# Tuning a minibinder against a Bacillaceae arsenate reductase

The starting design was a helical minibinder of 90 residues, directed at a thioredoxin-coupled arsenate reductase from Bacillaceae. Every structure and every effect on binding described here was predicted by computation, not measured.

Target sequence: MTNNLLYFLSPHHNRSVIAEAWAEKSKLANWSFISSSWDGVMRDPLSIKAMQEVNIDLTTKPTQQLNNVLLEKASCIIAIYDFQNDPVPPLPSRFKNKLVQWNIPAPLKTSIDDIEKWAKYQEVCDTIAVNVKDLEGTLNFTY

Starting binder sequence: MSEEEEKEDALGFFRDQFEGEDPEFVEKMLKLAEGFSANSIYKSGALLSAMLKKGMSEEEVKNMAKNFSPEEKKLLDELIKIVQEEIKKR

In silico complex, binder last:
Amino acid sequence: MTNNLLYFLSPHHNRSVIAEAWAEKSKLANWSFISSSWDGVMRDPLSIKAMQEVNIDLTTKPTQQLNNVLLEKASCIIAIYDFQNDPVPPLPSRFKNKLVQWNIPAPLKTSIDDIEKWAKYQEVCDTIAVNVKDLEGTLNFTY
Amino acid sequence: MSEEEEKEDALGFFRDQFEGEDPEFVEKMLKLAEGFSANSIYKSGALLSAMLKKGMSEEEVKNMAKNFSPEEKKLLDELIKIVQEEIKKR
């Protein structure tokens, strides 16, 4: 039985690790999940807190940078970024055939009060969860 | 893929990120980038196009590059100067 690798990427290691954590809760048989950032490794405490609200502990997940070995091994690569405000994924064009892109903005782009920051983080976490849930159909058809 | 094929792909990626820009400006950057690794070229191309086309500040670019290798930072720092000169023309 082949074990497929799903590799989540985002500019900083926040949105991608949230996606990894949601994917691990899914019932995707024969899939392994890992995530990296393509720049900056800083983990936002609010992303940790948001996932704790749904009993997911991000503190156990190491930060890591984009890795060419993982790009080659991955069956599917998902780049999560703000198409308008983030840099594009710095990926060789040979990976385009297995690249999926999700347009999801960073939750703390502007200075806002704590309640709005928290609401934005929960919205981003929920959006990622929906997208991960929808992967089950896509991955079953493709793989 | 050979190292030479990887670098040609990286230079193509870089050129694509600056599609529609002044050819003299793009060629100046490509000539400088040719002396660097493919990974340096991919990473700089992505960040500098965000700086020019998406309004990312130099501070934001440098923060996103803080884990770059010395070679990657060297290319980025030289290219930032060229991009800043282009922004001043506008």

The binder lay along the target's proline-rich loop. From helix 3, Tyr42, Ala46, Leu47 and Ala50 covered target residues Pro87 to Pro92, while Lys54 hydrogen-bonded to the backbone just before them. Binder Met56 and Met64 also met Pro87. On helix 1, Asp9 hydrogen-bonded to target Ser93, and Glu6 formed a salt bridge with target Arg94.

Each candidate carried one substitution and was compared with its parent, the best design up to that point.

## Helices 3 and 4 and the loop between them

The first candidate changed binder Asn39 to Lys, at a helix 3 position that only grazed target Asn68. Computed binding went down sharply. No reliable placement on the target emerged. The added length or positive charge may have been unwelcome, though so faint a contact explained little.

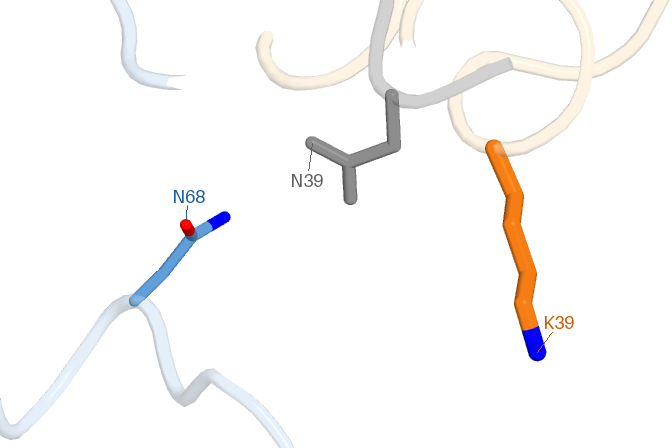
Binder Asn39 to Lys near target Asn68, with the old side chain gray, the new one orange and target residues blue. Each close-up shows one of several predicted models, with close polar atoms joined by dashes; only those that persist from model to model count as bonds in the text.

Next came Met64 to Tyr in helix 4. The methionine had touched target Pro11, His12, Asp39 and Pro87 and shared a backbone hydrogen bond with Gly40. The substitution was predicted to improve binding, and this candidate became the parent. Tyrosine rested against His12, Asp39 and Pro87, without the Pro11 and Gly40 contacts, and binder Glu60 gained a salt bridge to target Lys109. A ring with a polar tip plausibly suited this partly polar patch.

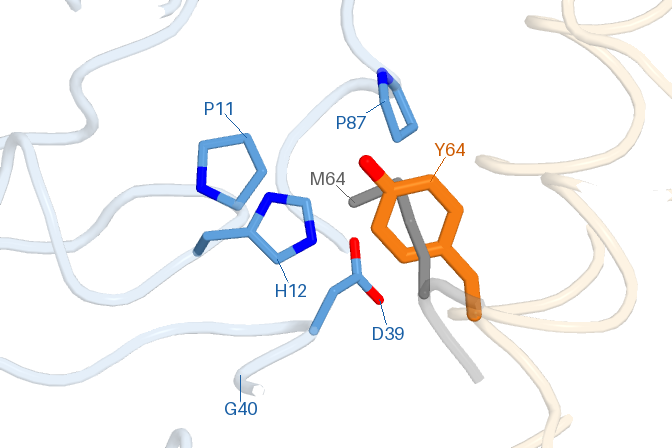
Binder Met64 to Tyr beside target Pro11, His12, Asp39, Gly40 and Pro87.

Changing binder Lys43 to Gln altered a residue that had formed a salt bridge with target Asp39. The predicted effect was strongly negative. Glutamine hydrogen-bonded to the backbone of target Trp38 and touched Pro90, while binder Tyr64 reached Pro11. These gains apparently did not repay the lost charge pair, perhaps because an amide is costly to shield from water beside nonpolar rings.

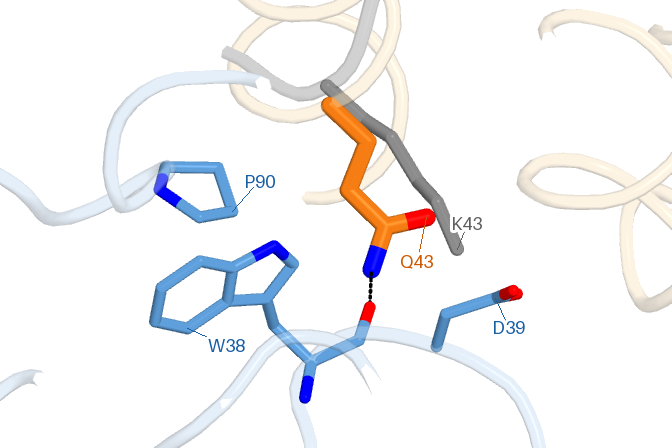
Binder Lys43 to Gln with target Trp38, Asp39 and Pro90.

In the binder's loop, Met56 to Leu replaced a side chain lying against target Pro87. Computed binding fell steeply. The complex had no dependable arrangement. Leucine is also hydrophobic, but being shorter and branched, it may have lacked methionine's reach.

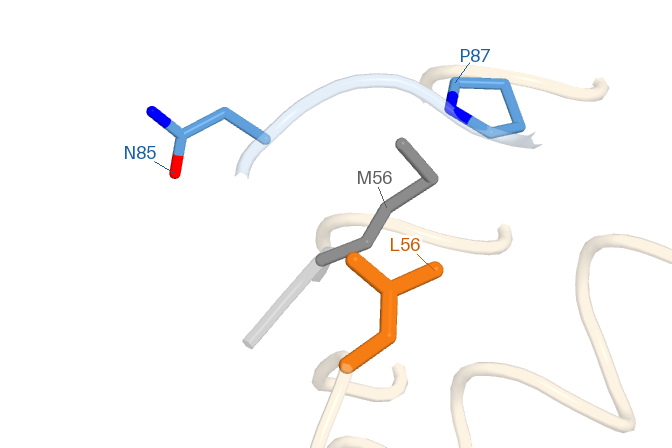
Binder Met56 to Leu near target Asn85 and Pro87.

## Helix 1 and the target's Pro90 to Ser93 stretch

Binder Asp9 to Asn modified the residue that hydrogen-bonded to both the side chain and backbone of target Ser93. This was predicted to impair binding severely. The binder's position became uncertain. Asparagine is nearly the same size, so the likely loss was the charged carboxylate, a stronger hydrogen-bond acceptor than an amide.

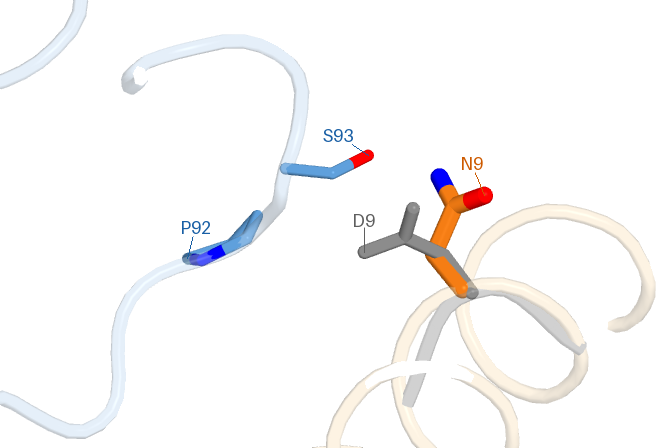
Binder Asp9 to Asn, overlaid on the parent's pose, near target Pro92 and Ser93.

A turn further along, Phe13 to His exchanged the binder ring that leaned on target Pro90. The predicted effect was large and negative. Histidine kept that contact and hydrogen-bonded to the Pro89 backbone, but the binder shifted. Its Gln17 gained contact and a backbone hydrogen bond with target Val88, and its Ala46 moved from Val88 to Pro90. Binder Leu47 lost Pro87, and Lys54 lost its bond to Phe83. The new polar bonds seemed to come at the expense of helix 3's fit.

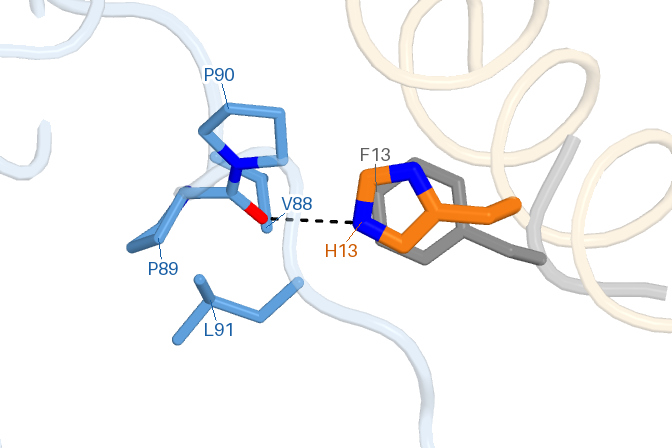
Binder Phe13 to His beside target Val88, Pro89, Pro90 and Leu91.

Another candidate changed binder Asp9 to Tyr, again replacing the partner of target Ser93. Computed binding dropped far below the parent's. No trustworthy complex was obtained. Like asparagine, tyrosine lacks the carboxylate, and its bulk may have added a problem of fit.

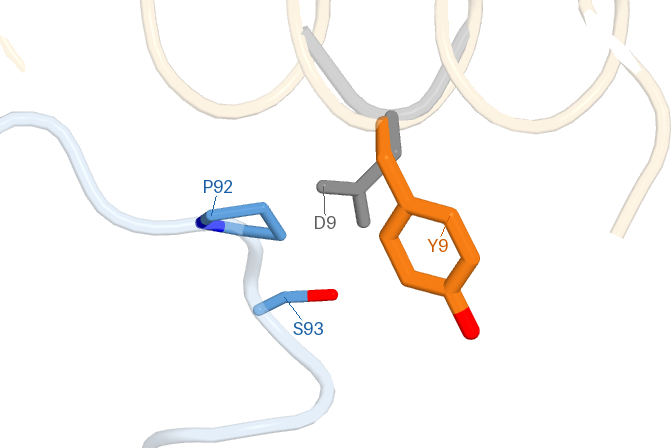
Binder Asp9 to Tyr, overlaid on the parent's pose, near target Pro92 and Ser93.

## The His12 patch and the binder's N-terminus

Binder Tyr64 to Phe removed just the hydroxyl from the ring contacting target His12, Asp39 and Pro87. The substitution was predicted to impair binding greatly. The docking arrangement was left in doubt. This suggested that the hydroxyl mattered for a ring here, although the parent showed no hydrogen bond from it and methionine had managed without one.

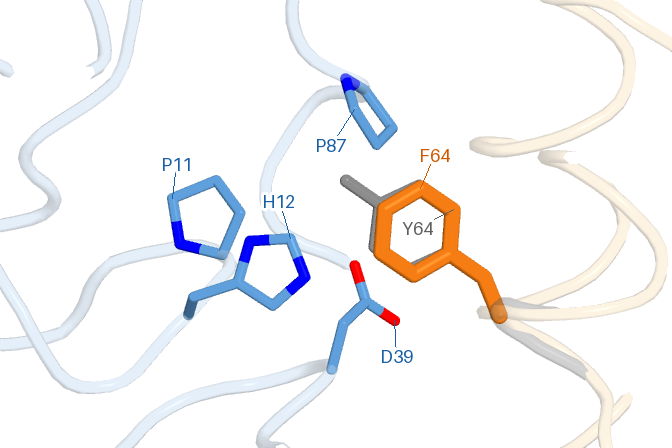
Binder Tyr64 to Phe, overlaid on the parent's pose, with target Pro11, His12, Asp39 and Pro87.

At the binder's N-terminus, Met1 to Glu changed a residue that merely brushed target Arg94. Computed binding went down by a wide margin. The glutamate found no lasting partner. Instead, binder Asp9 paired with Arg94 and gave up both bonds to Ser93, while binder Lys54 lost touch with Asn85. The new salt bridge was probably a poor trade for the Ser93 bonds.

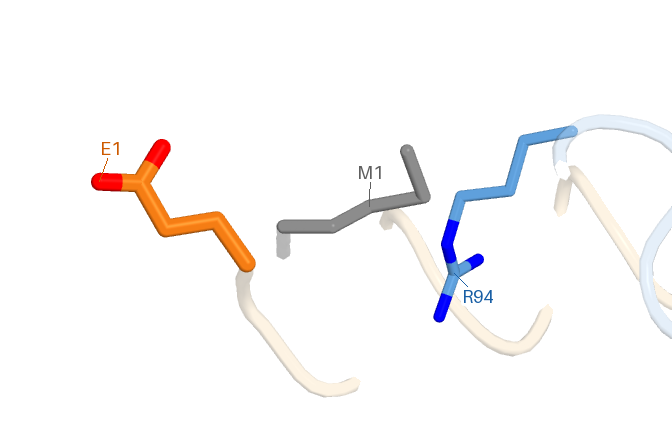
Binder Met1 to Glu near target Arg94.

Binder Tyr64 to Asn put a small amide in place of the ring against target His12, Asp39 and Pro87. The predicted effect was heavily negative. The binder found no convincing seat. Polarity alone seemed insufficient, since asparagine offers neither the reach nor the surface of tyrosine or methionine.

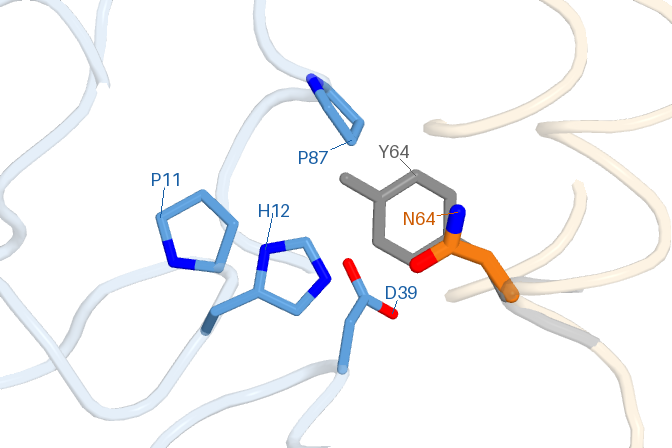
Binder Tyr64 to Asn, overlaid on the parent's pose, with target Pro11, His12, Asp39 and Pro87.

## The target loop around Pro87

Binder Lys54 to Gln replaced a side chain that hydrogen-bonded to the backbone of target Phe83 and Asp86 and lay against Gln84 and Asn85. Computed binding declined sharply. The complex could not be modelled with confidence. Lysine's long, charged arm can engage several carbonyls at once, which a shorter, neutral glutamine probably could not match.

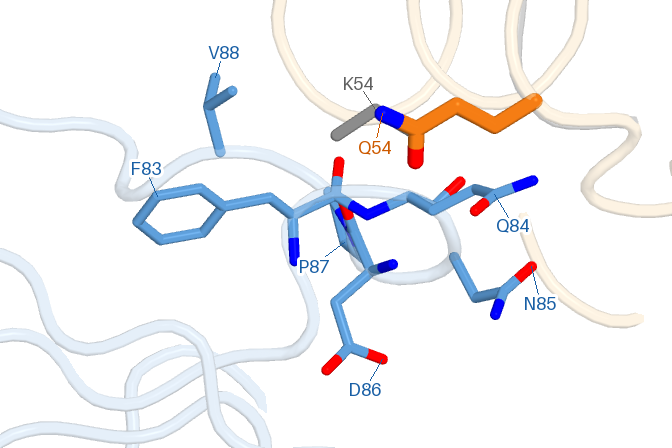
Binder Lys54 to Gln, overlaid on the parent's pose, along target Phe83 to Val88.

Binder Met56 to Thr revisited the loop contact with target Pro87. It was predicted to impair binding substantially. No well-defined bound arrangement resulted. Together with leucine, threonine suggested that this position needed a long, unbranched side chain.

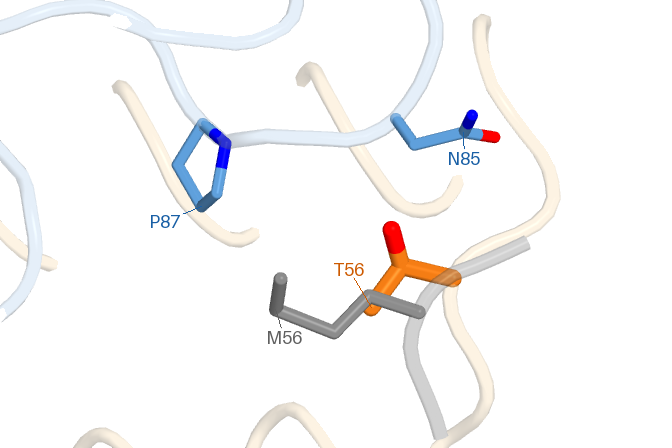
Binder Met56 to Thr near target Asn85 and Pro87.

Binder Ala46 to Ile enlarged the residue that sat against target Val88 in the parent. The predicted effect was strongly negative. The binder's placement became unreliable. Helix 3 probably passed too close to the target here to accommodate a branched side chain.

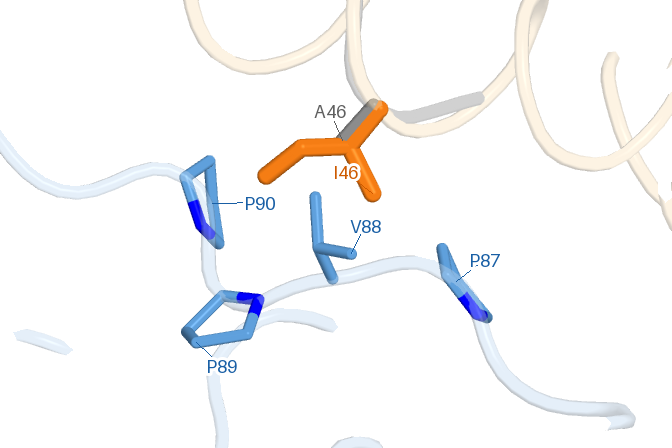
Binder Ala46 to Ile, overlaid on the parent's pose, beside target Pro87 to Pro90.

## The surface near Asn68, Trp38 and Phe83

Binder Glu6 to Ala shortened a residue that, in this parent, only skimmed target Asn68. Computed binding went down markedly. Alanine made no persistent contact, and the salt bridge from binder Glu60 to target Lys109 disappeared. The local contacts did not account for so large an effect.

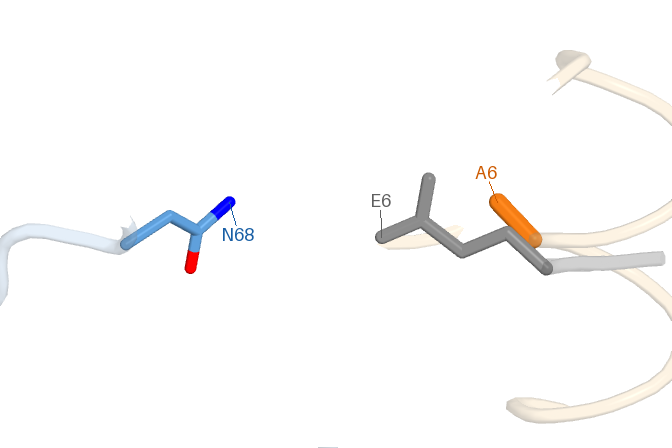
Binder Glu6 to Ala near target Asn68.

Binder Lys43 to Met put a nonpolar chain in place of the charged partner of target Asp39. The predicted effect was positive, and this candidate became the parent, carrying Tyr64 with it. Methionine nestled against target Trp38 and Pro90, while binder Tyr64 gained contact with Pro11 and a hydrogen bond to His12. Glutamine had also given up the salt bridge, so the difference probably lay in methionine's hydrophobic fit against the two rings.

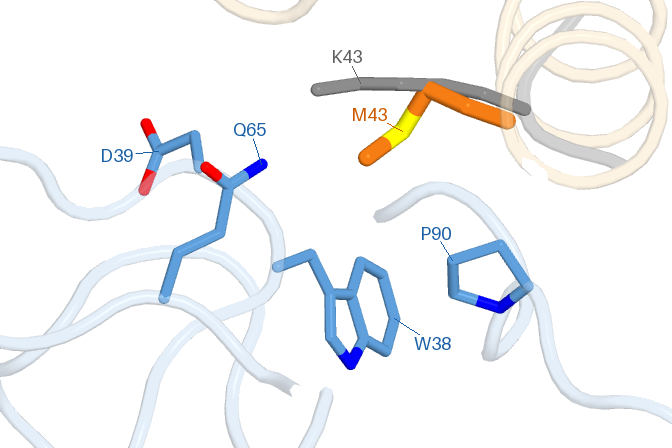
Binder Lys43 to Met with target Trp38, Asp39, Gln65 and Pro90.

On this parent, binder Asn39 to Asp added a negative charge at the glancing contact with target Asn68. Computed binding was essentially unchanged, and the parent was retained. Aspartate touched Asn68 just as lightly. The position seemed to accept a short residue, neutral or acidic, more readily than the long, positive lysine.

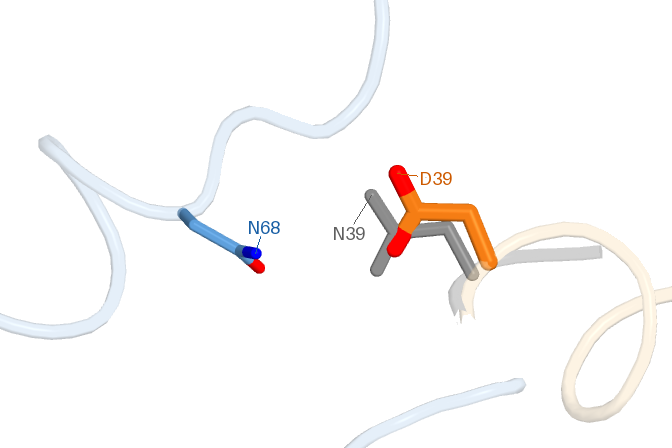
Binder Asn39 to Asp near target Asn68.

Binder Lys54 to Gln was also tried on this parent, where lysine still bonded to the backbone of target Phe83 and Asp86 and touched Gln84 and Asn85. It was again predicted to impair binding severely. Glutamine hydrogen-bonded to the backbone of Gln84 and Asp86 but no longer engaged Phe83 or Asn85. Binder Glu6 gained a salt bridge to target Arg94, while Glu60 lost its own to Lys109. Neutral hydrogen bonds apparently could not replace lysine's charged ones.

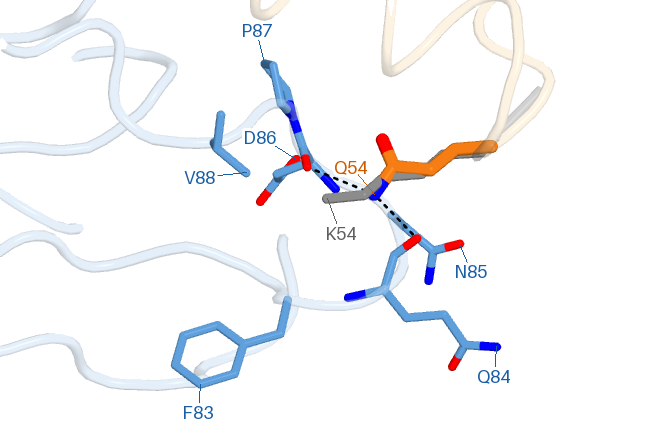
Binder Lys54 to Gln along target Phe83 to Val88.

## What this target wants from a binder

The best design combined Met64 to Tyr with Lys43 to Met. Its computed binding was far above that of the start, and its interface was predicted with confidence.

Final binder sequence: MSEEEEKEDALGFFRDQFEGEDPEFVEKMLKLAEGFSANSIYMSGALLSAMLKKGMSEEEVKNYAKNFSPEEKKLLDELIKIVQEEIKKR

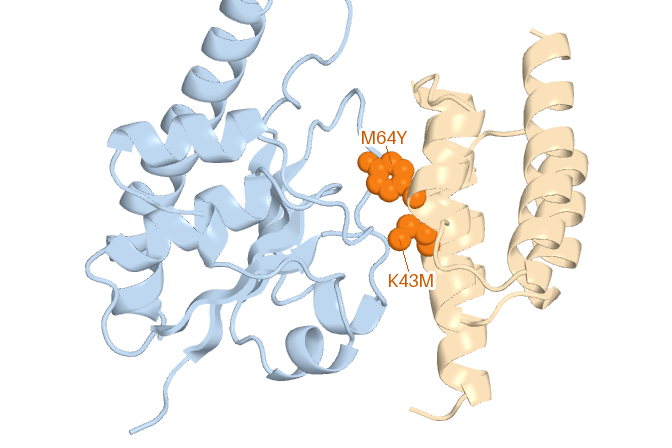
The final complex, with the target pale blue, the binder pale orange and the side chains that differ from the start as orange spheres.

The predictions favored close, largely nonpolar cover over the target's Pro87 to Pro92 loop. On the binder, that meant phenylalanine at 13, a small alanine at 46, and flexible methionines at 43 and 56, against target Trp38 and Pro90 and against Pro87, respectively. Tyrosine was preferred at 64, supplying both a ring and a hydrogen bond to target His12. Binder Tyr42, Leu47 and Ala50 completed the cover, and Lys66 touched target Val41, but these were never varied.

Around that core, the predictions favored binder Asp9 for target Ser93 and binder Lys54 for the backbone of Phe83 and Asp86, with binder Glu60 paired to target Lys109. They disfavored neutralizing positions 9 or 54, placing polar residues at 13 or 43, and introducing branched ones at 46 or 56. Even the lightly engaged binder positions 1, 6 and 39 were sensitive, and a new hydrogen bond or salt bridge did not by itself mean better predicted binding.